# Editing a nanobody against a HicA family toxin

The target is a HicA family toxin of a type II toxin-antitoxin system, from Bacteria candidate phyla.

Target sequence: MPKLQPLPWKRFEKFLLAVGCMLKRQSGSHRVYWKKGMQRPIILQAKGNVPVFIMLNNLRTLGIDRDDFLQKIKKIQ

Starting nanobody, numbered sequentially along the chain: EVQLVESGGGLVQAGESLRLSCAASGSTSNILVWGWYRQPPGKQREGVAAITLFGSTFYAESVKGRFAISKANAKNTVYLQMNSLRPEDTAVYYCKVYAGDRDYWGQGTQVTVSS

Backbone model:
Amino acid sequence: MPKLQPLPWKRFEKFLLAVGCMLKRQSGSHRVYWKKGMQRPIILQAKGNVPVFIMLNNLRTLGIDRDDFLQKIKKIQ
Amino acid sequence: EVQLVESGGGLVQAGESLRLSCAASGSTSNILVWGWYRQPPGKQREGVAAITLFGSTFYAESVKGRFAISKANAKNTVYLQMNSLRPEDTAVYYCKVYAGDRDYWGQGTQVTVSS
């Protein structure tokens, strides 16, 4: 069973764009994304890796389950 | 490098339909978003429709309900079905993709709708 692991922030950003999020604001290393239907924005640090805990919180905000994410992320480099 | 070739444009009468195609070649594995833009005579280029890798779609208000974007992943091709065409839809239509942090544009295809 594949495990969710920290990802480079750019790869996670690509996932956000691929599921229909839009970059709405950028300030320093912070990027803010929105998608219709989200209860709150997603904030991403534009450096290093995204920790697993942060990815799980963002997936919850998106309404995307872990297995669906793991399948989709394989298609993103 | 991604190369884009649009096709399917032409001259039609108001109320008729056209289907535009955009074939992508080159380094296509990194495409995240496909889009259609148009430039009406004497006006700035404007967004028409977009579709993302995992299927989210976006439309300009002026085309909602009349235009539909779709893609055939196996063919690296995106389509724009244009129904109930109006004279104000007359424009050069451009395909665009967002891939590898860059935008790539096609050369455009003319759509002319006569009343």

All structures and effects described here come from computation, and none has been measured in an experiment.

## S56L and F58Y

What happens when the binder's CDR2 takes S56L and F58Y together? In the starting design, which serves as the first reference, S56 hydrogen-bonds to the backbone of target V19 and F58 rests against target G20.

The mutant is predicted to impair binding severely. Y58 gains a hydrogen bond to the G20 backbone, but L56 can only lean on V19, and binder F54 loses its backbone hydrogen bond with target A18. The loop probably sits less well, though this pair cannot show which edit is responsible.

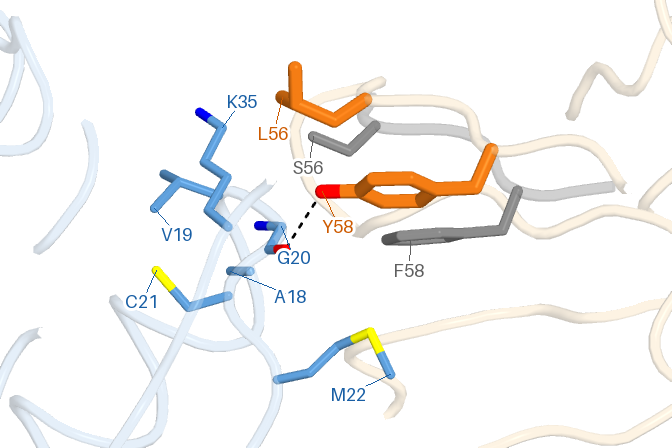
S56L and F58Y near target V19, G20 and M22, with old side chains in gray, new ones in orange and target residues in blue. In every panel, a dashed line is a polar contact in that particular model; the discussion ignores those that don't recur across predictions.

## S56L

What does S56L do alone, removing the hydroxyl that bonds to the backbone of target V19?

It too is predicted to impair binding severely. L56 touches V19 without a hydrogen bond, binder L53 loses contact with target A18, and the backbone bond between F54 and A18 disappears again. A bulky nonpolar side chain here seems to unsettle the neighboring part of CDR2, which could account for the previous result as well.

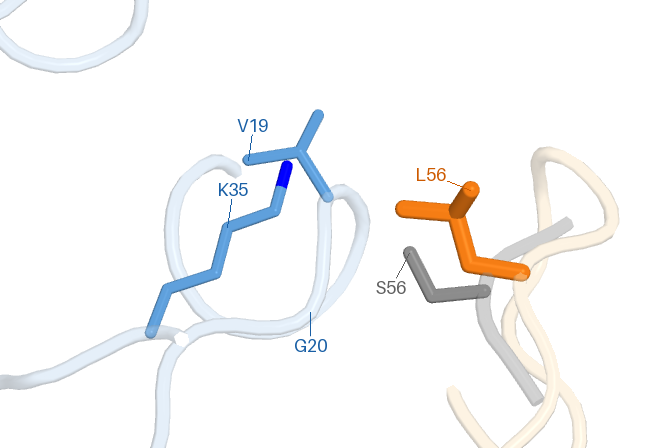
S56L beside target V19, G20 and K35.

## T52V and L53M

How does CDR2 respond to T52V with L53M? Both original residues contact target A18, and T52 also hydrogen-bonds to its backbone.

The prediction is that the pair impairs binding. V52 touches target A18, V19 and G20, and M53 reaches I76 as well as A18, while binder F54 loses target K75. Valine resembles threonine in shape but has no hydroxyl, so the missing hydrogen bond is a plausible cause, although L53M may contribute.

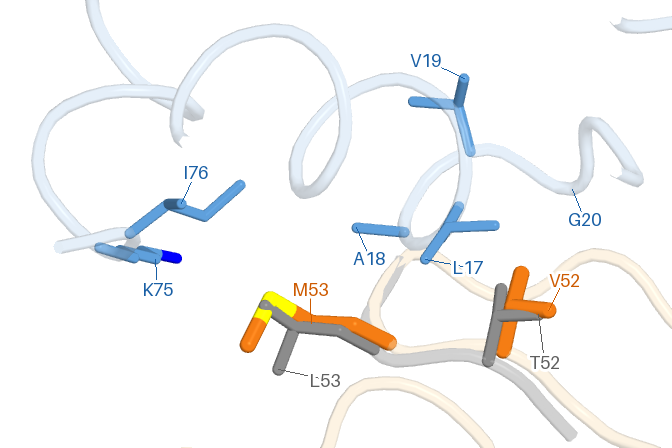
T52V and L53M among target A18, V19, G20 and I76.

## L32D and D101Y

What if L32D in CDR1 is combined with D101Y in CDR3? Binder L32 lies against target K14, while D101 forms a salt bridge with target K10 and sits near the like-charged E13.

These edits are predicted to impair binding greatly, and the mutant cannot be placed reliably on the target. Losing a nonpolar contact at one position and a charge pair at the other could each be costly, and their effects cannot be separated.

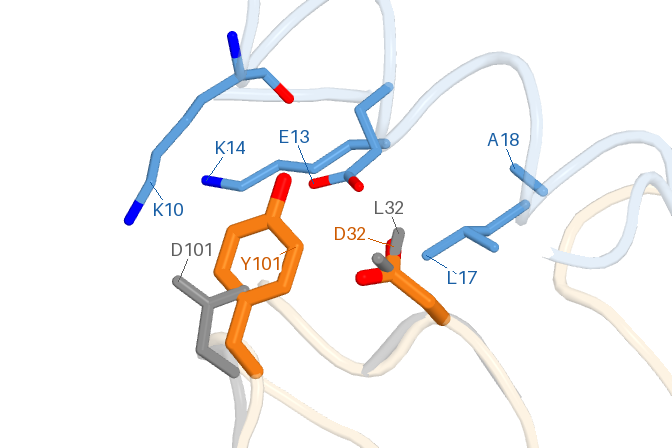
L32D and D101Y, overlaid on the reference pose, near target K10, E13 and K14.

## D101E

Does the length of the acidic side chain matter? D101E extends the binder residue that pairs with target K10 and lies close to E13.

Predicted binding is essentially unchanged, so D101 stays. E101 keeps the salt bridge and no longer sits close to E13. Relieving that repulsion brings no evident gain, and the flexible lysine can probably meet either acid.

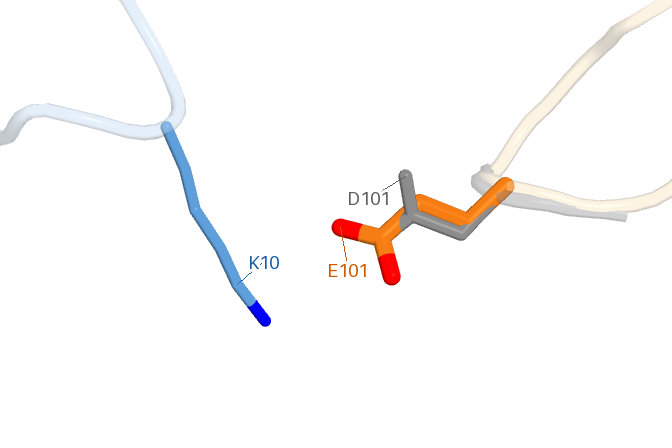
D101E with target K10.

## L53V

What comes of L53V, which shortens a CDR2 side chain resting on target A18?

This edit is predicted to impair binding. V53 still touches A18, and binder D101 gains a salt bridge with target K14, but the backbone bond between F54 and A18 is lost. Valine branches close to the main chain and may shift the loop enough to break it.

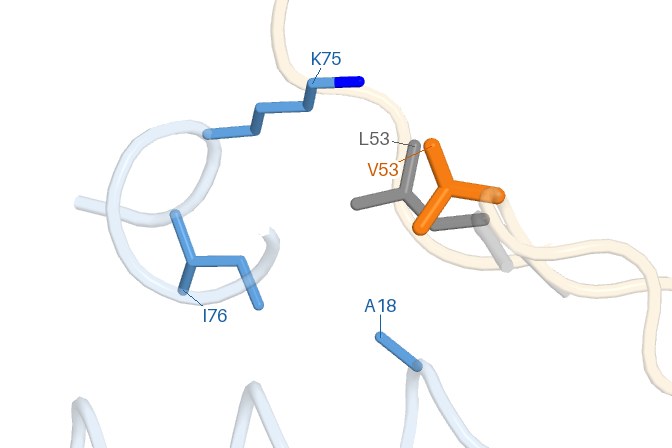
L53V near target A18, K75 and I76.

## W34T and F58R

How do W34T and F58R fare together? Binder W34, in CDR1, has no lasting contact with the target, and F58 lies against target G20.

The mutant is predicted to improve binding and becomes the reference, carrying both edits forward. T34 also stays clear of the target, while R58 rests against M22 on a target strand. Binder S56 loses its hydrogen bond to V19, so that bond is evidently dispensable here. Arginine's long side chain may suit the reach to M22, but an indirect effect of W34T is also possible.

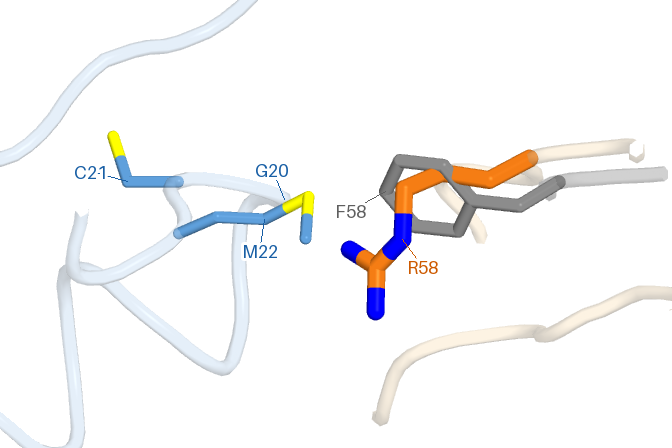
F58R beside target G20, C21 and M22.

## F54S and R58F

What follows from F54S together with R58F, a return to the starting residue at 58? Binder F54 nestles among target F15, A18, K72, K75 and I76 and shares a backbone hydrogen bond with A18. R58 touches target M22.

Binding is predicted to be greatly impaired, with no dependable model of the complex. The starting design binds in the model with F58, which makes the loss of the ring at 54 the likelier cause.

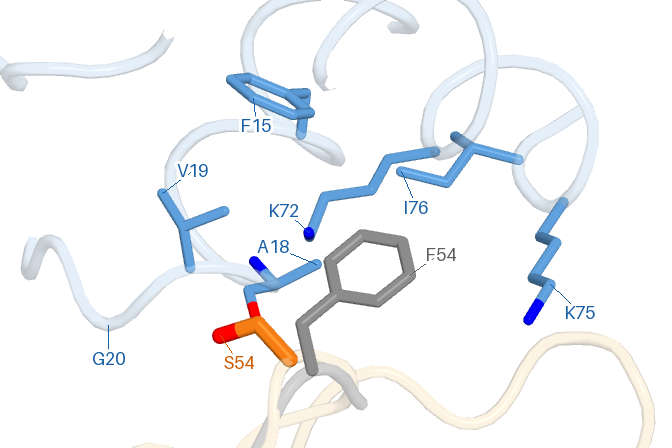
F54S, overlaid on the reference pose, among target F15, A18, K72, K75 and I76.

## S29K

What does S29K do at a CDR1 position that makes no persistent contact with the target?

It leaves predicted binding about where it was and is not kept. K29 finds no regular partner either, so its added length and charge probably face solvent.

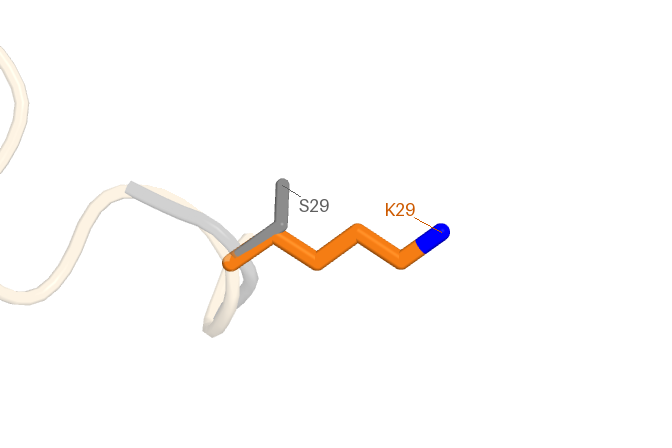
S29K, with no target residue near enough to be drawn.

## T52I

What is the effect of T52I, at the binder threonine that touches target A18 and hydrogen-bonds to its backbone?

It is predicted to impair binding sharply. I52 contacts target A18, V19 and G20, and binder R58 gains a hydrogen bond to the G20 backbone, yet the bond from position 52 is gone. As with valine, wider nonpolar contact seems a poor exchange for the hydroxyl, and isoleucine's extra bulk may also crowd the site.

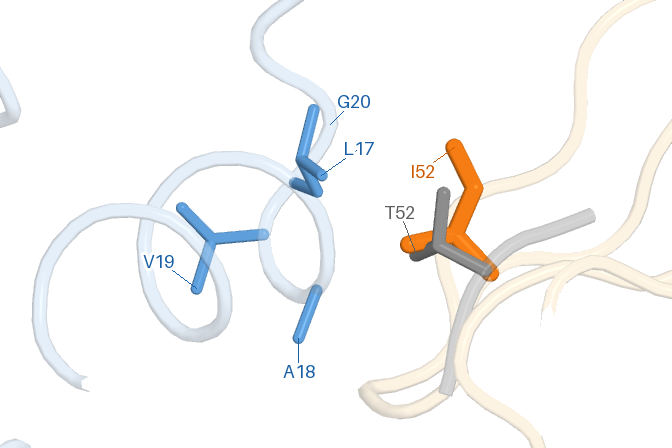
T52I beside target L17, A18, V19 and G20.

## R58W

How does R58W compare, putting a broad aromatic ring where the binder's arginine meets target M22?

The edit is predicted to impair binding. W58 also lies against M22, and binder S56 regains its hydrogen bond to target V19, so the contacts do not explain the decline. Arginine's flexibility or charge may matter beyond simply reaching M22.

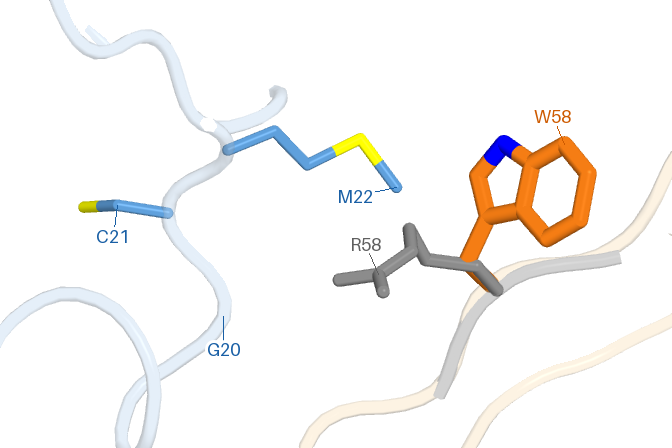
R58W near target G20, C21 and M22.

## S56N

What about S56N? In the current reference, binder S56 only grazes target V19, G20 and K35.

The edit is predicted to be roughly neutral, and serine stays. N56 hydrogen-bonds to the V19 backbone and touches V19 and G20. Asparagine is close to leucine in size, so its tolerance suggests that polarity matters here, although the two were tested in different backgrounds.

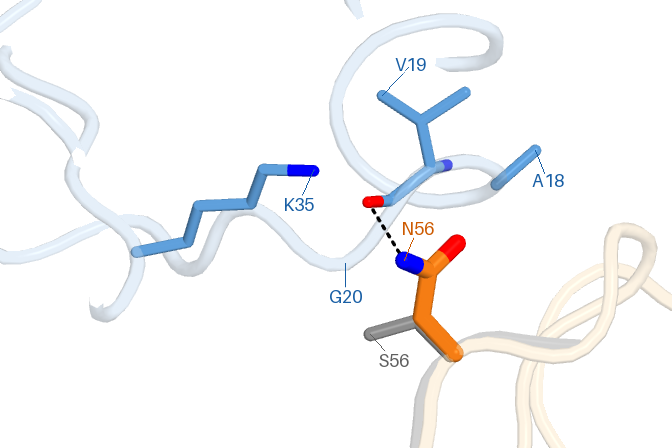
S56N beside target V19, G20 and K35.

## F54S

What does F54S do with R58 left in place? It removes the binder ring that lies among target F15, A18, K72, K75 and I76.

On its own it is predicted to impair binding drastically, and no convincing bound arrangement emerges. Serine has the same backbone groups for bonding to A18, so the missing side chain is the likely problem. The ring appears to anchor CDR2 among nonpolar residues and the hydrocarbon stems of the lysines.

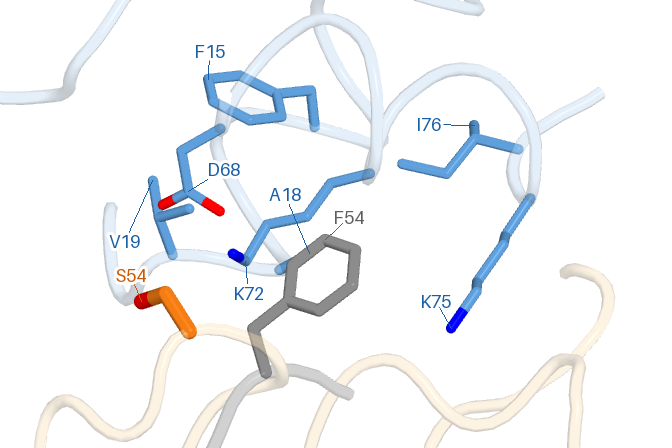
F54S among target F15, A18, K72, K75 and I76.

## F54V

How does a smaller nonpolar residue behave there? F54V puts valine in place of the binder ring that spans from target F15 and A18 to K72, K75 and I76.

This mutant is also predicted to impair binding heavily, and its position on the target is uncertain. Nonpolar character alone seems insufficient, probably because valine is too short to fill the space.

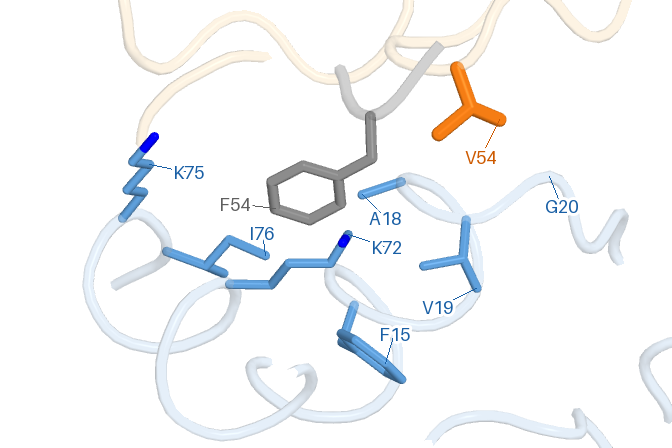
F54V near target F15, A18, K72, K75 and I76.

## R58Y

What happens with R58Y, which swaps the binder's arginine against target M22 for a ring bearing a hydroxyl?

Binding is predicted to be impaired. Y58 leaves M22, touches target G20 and hydrogen-bonds to its backbone, while binder S56 again bonds to V19. The extra hydrogen bonds do not make up for the arginine. Since tryptophan keeps the M22 contact and still falls short, losing that contact is unlikely to be the whole reason.

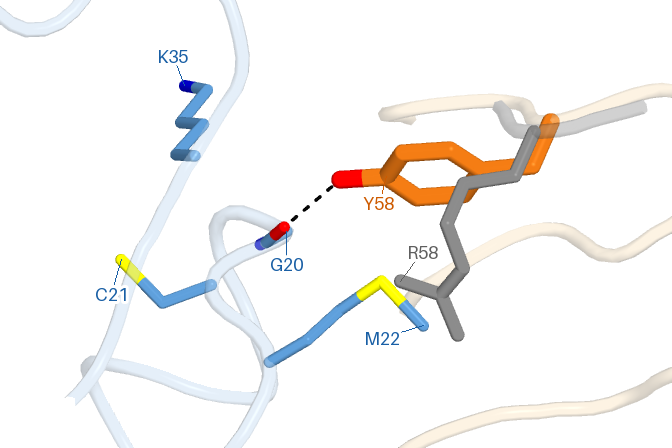
R58Y near target G20, C21 and M22.

## L32I

What does a change of shape at the same size do? L32I moves the branch point of the CDR1 side chain that rests on target K14.

It is predicted to improve binding, and this mutant becomes the reference. I32 keeps K14 and adds target L17, A18 and I76. Elsewhere in the binder, V33 meets L17, L53 reaches I76 and S56 recovers its bond to V19, although F54 loses K75. Isoleucine seems to fit the nonpolar face of the target helix more closely and to help its neighbors settle.

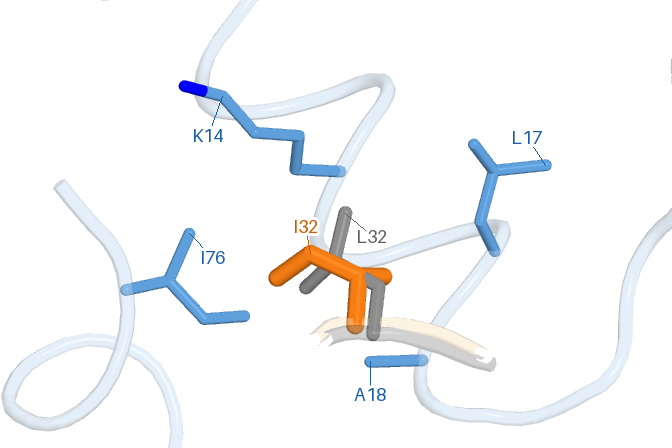
L32I among target K14, L17, A18 and I76.

## S29T

What comes of S29T, which adds a methyl group to a binder residue that now just brushes target K75?

Predicted binding hardly moves, and the edit is not adopted. T29 makes no lasting target contact, and binder F54 loses its touch on target F15 without evident cost. As with lysine, this position seems too peripheral to matter much.

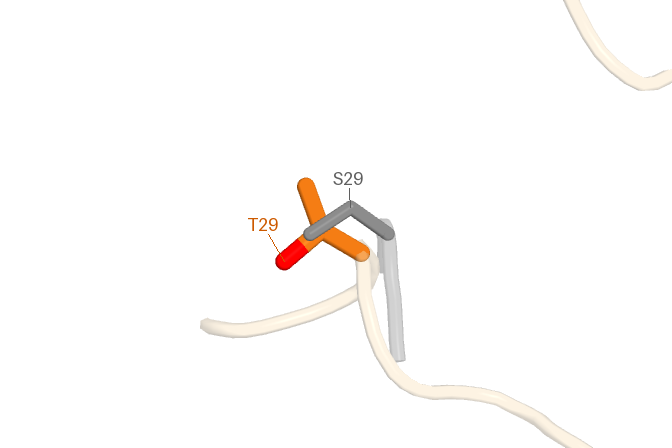
S29T, with no target residue within drawing distance.

## F54E and R58W

How does the binder respond to F54E with R58W? F54 contacts target F15, A18, K72 and I76 and bonds to A18 through its backbone, while R58 rests on target M22.

The pair is predicted to impair binding profoundly, leaving no trustworthy model of the complex. Despite the nearby lysines, glutamate probably suits this largely nonpolar site poorly. R58W was already unfavorable alone, so F54E cannot be assigned the whole effect.

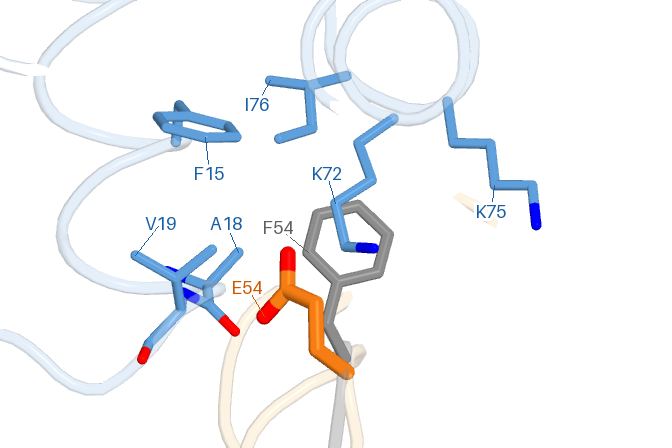
F54E, overlaid on the reference pose, near target F15, A18, K72, K75 and I76.

## The resulting design

The best design carries L32I, W34T and F58R. It is predicted to bind better than the starting nanobody, and its interface is modelled with confidence.

Its sequence is: EVQLVESGGGLVQAGESLRLSCAASGSTSNIIVTGWYRQPPGKQREGVAAITLFGSTRYAESVKGRFAISKANAKNTVYLQMNSLRPEDTAVYYCKVYAGDRDYWGQGTQVTVSS

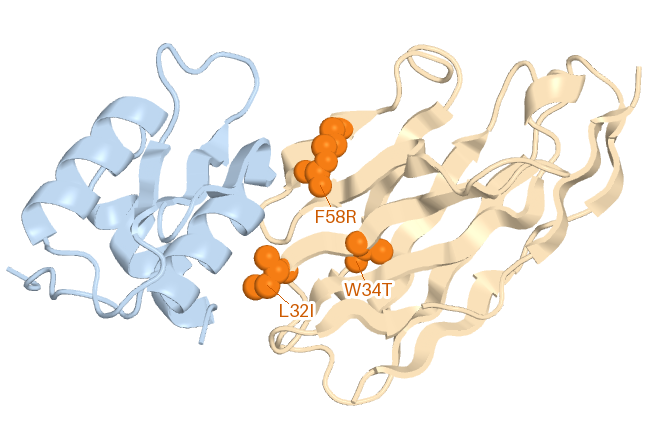
The whole complex, with the target in pale blue, the binder in pale orange and side chains that differ from the start as orange spheres.

## What does this target want from a binder?

The predictions favor a binder whose CDR2 grips the helix end around target A18. Binder position 54 calls for a large nonpolar ring to meet target F15, A18, K72 and I76, and position 52 for threonine, whose hydroxyl bonds to the A18 backbone. Leucine is preferred over valine at 53, and serine or asparagine over leucine at 56. At 58, arginine lying against target M22 does better than tryptophan or tyrosine, though its original gain is shared with W34T.

In CDR1, the models favor isoleucine at 32, covering target K14, L17, A18 and I76, with binder V33 and the CDR3 residue Y98 also resting on L17. Either acid serves at 101, within reach of the target's lysines; in the final model D101 pairs with K14. Position 29 appears indifferent to the residues tried.

The predictions argue against shrinking F54, replacing the polar groups at 52 or 56 with hydrocarbon, and disturbing the backbone bond between binder F54 and target A18. Added contacts do not by themselves mean better predicted binding, and the clearest single gain comes from a nonpolar side chain of the same size with a better-fitting shape.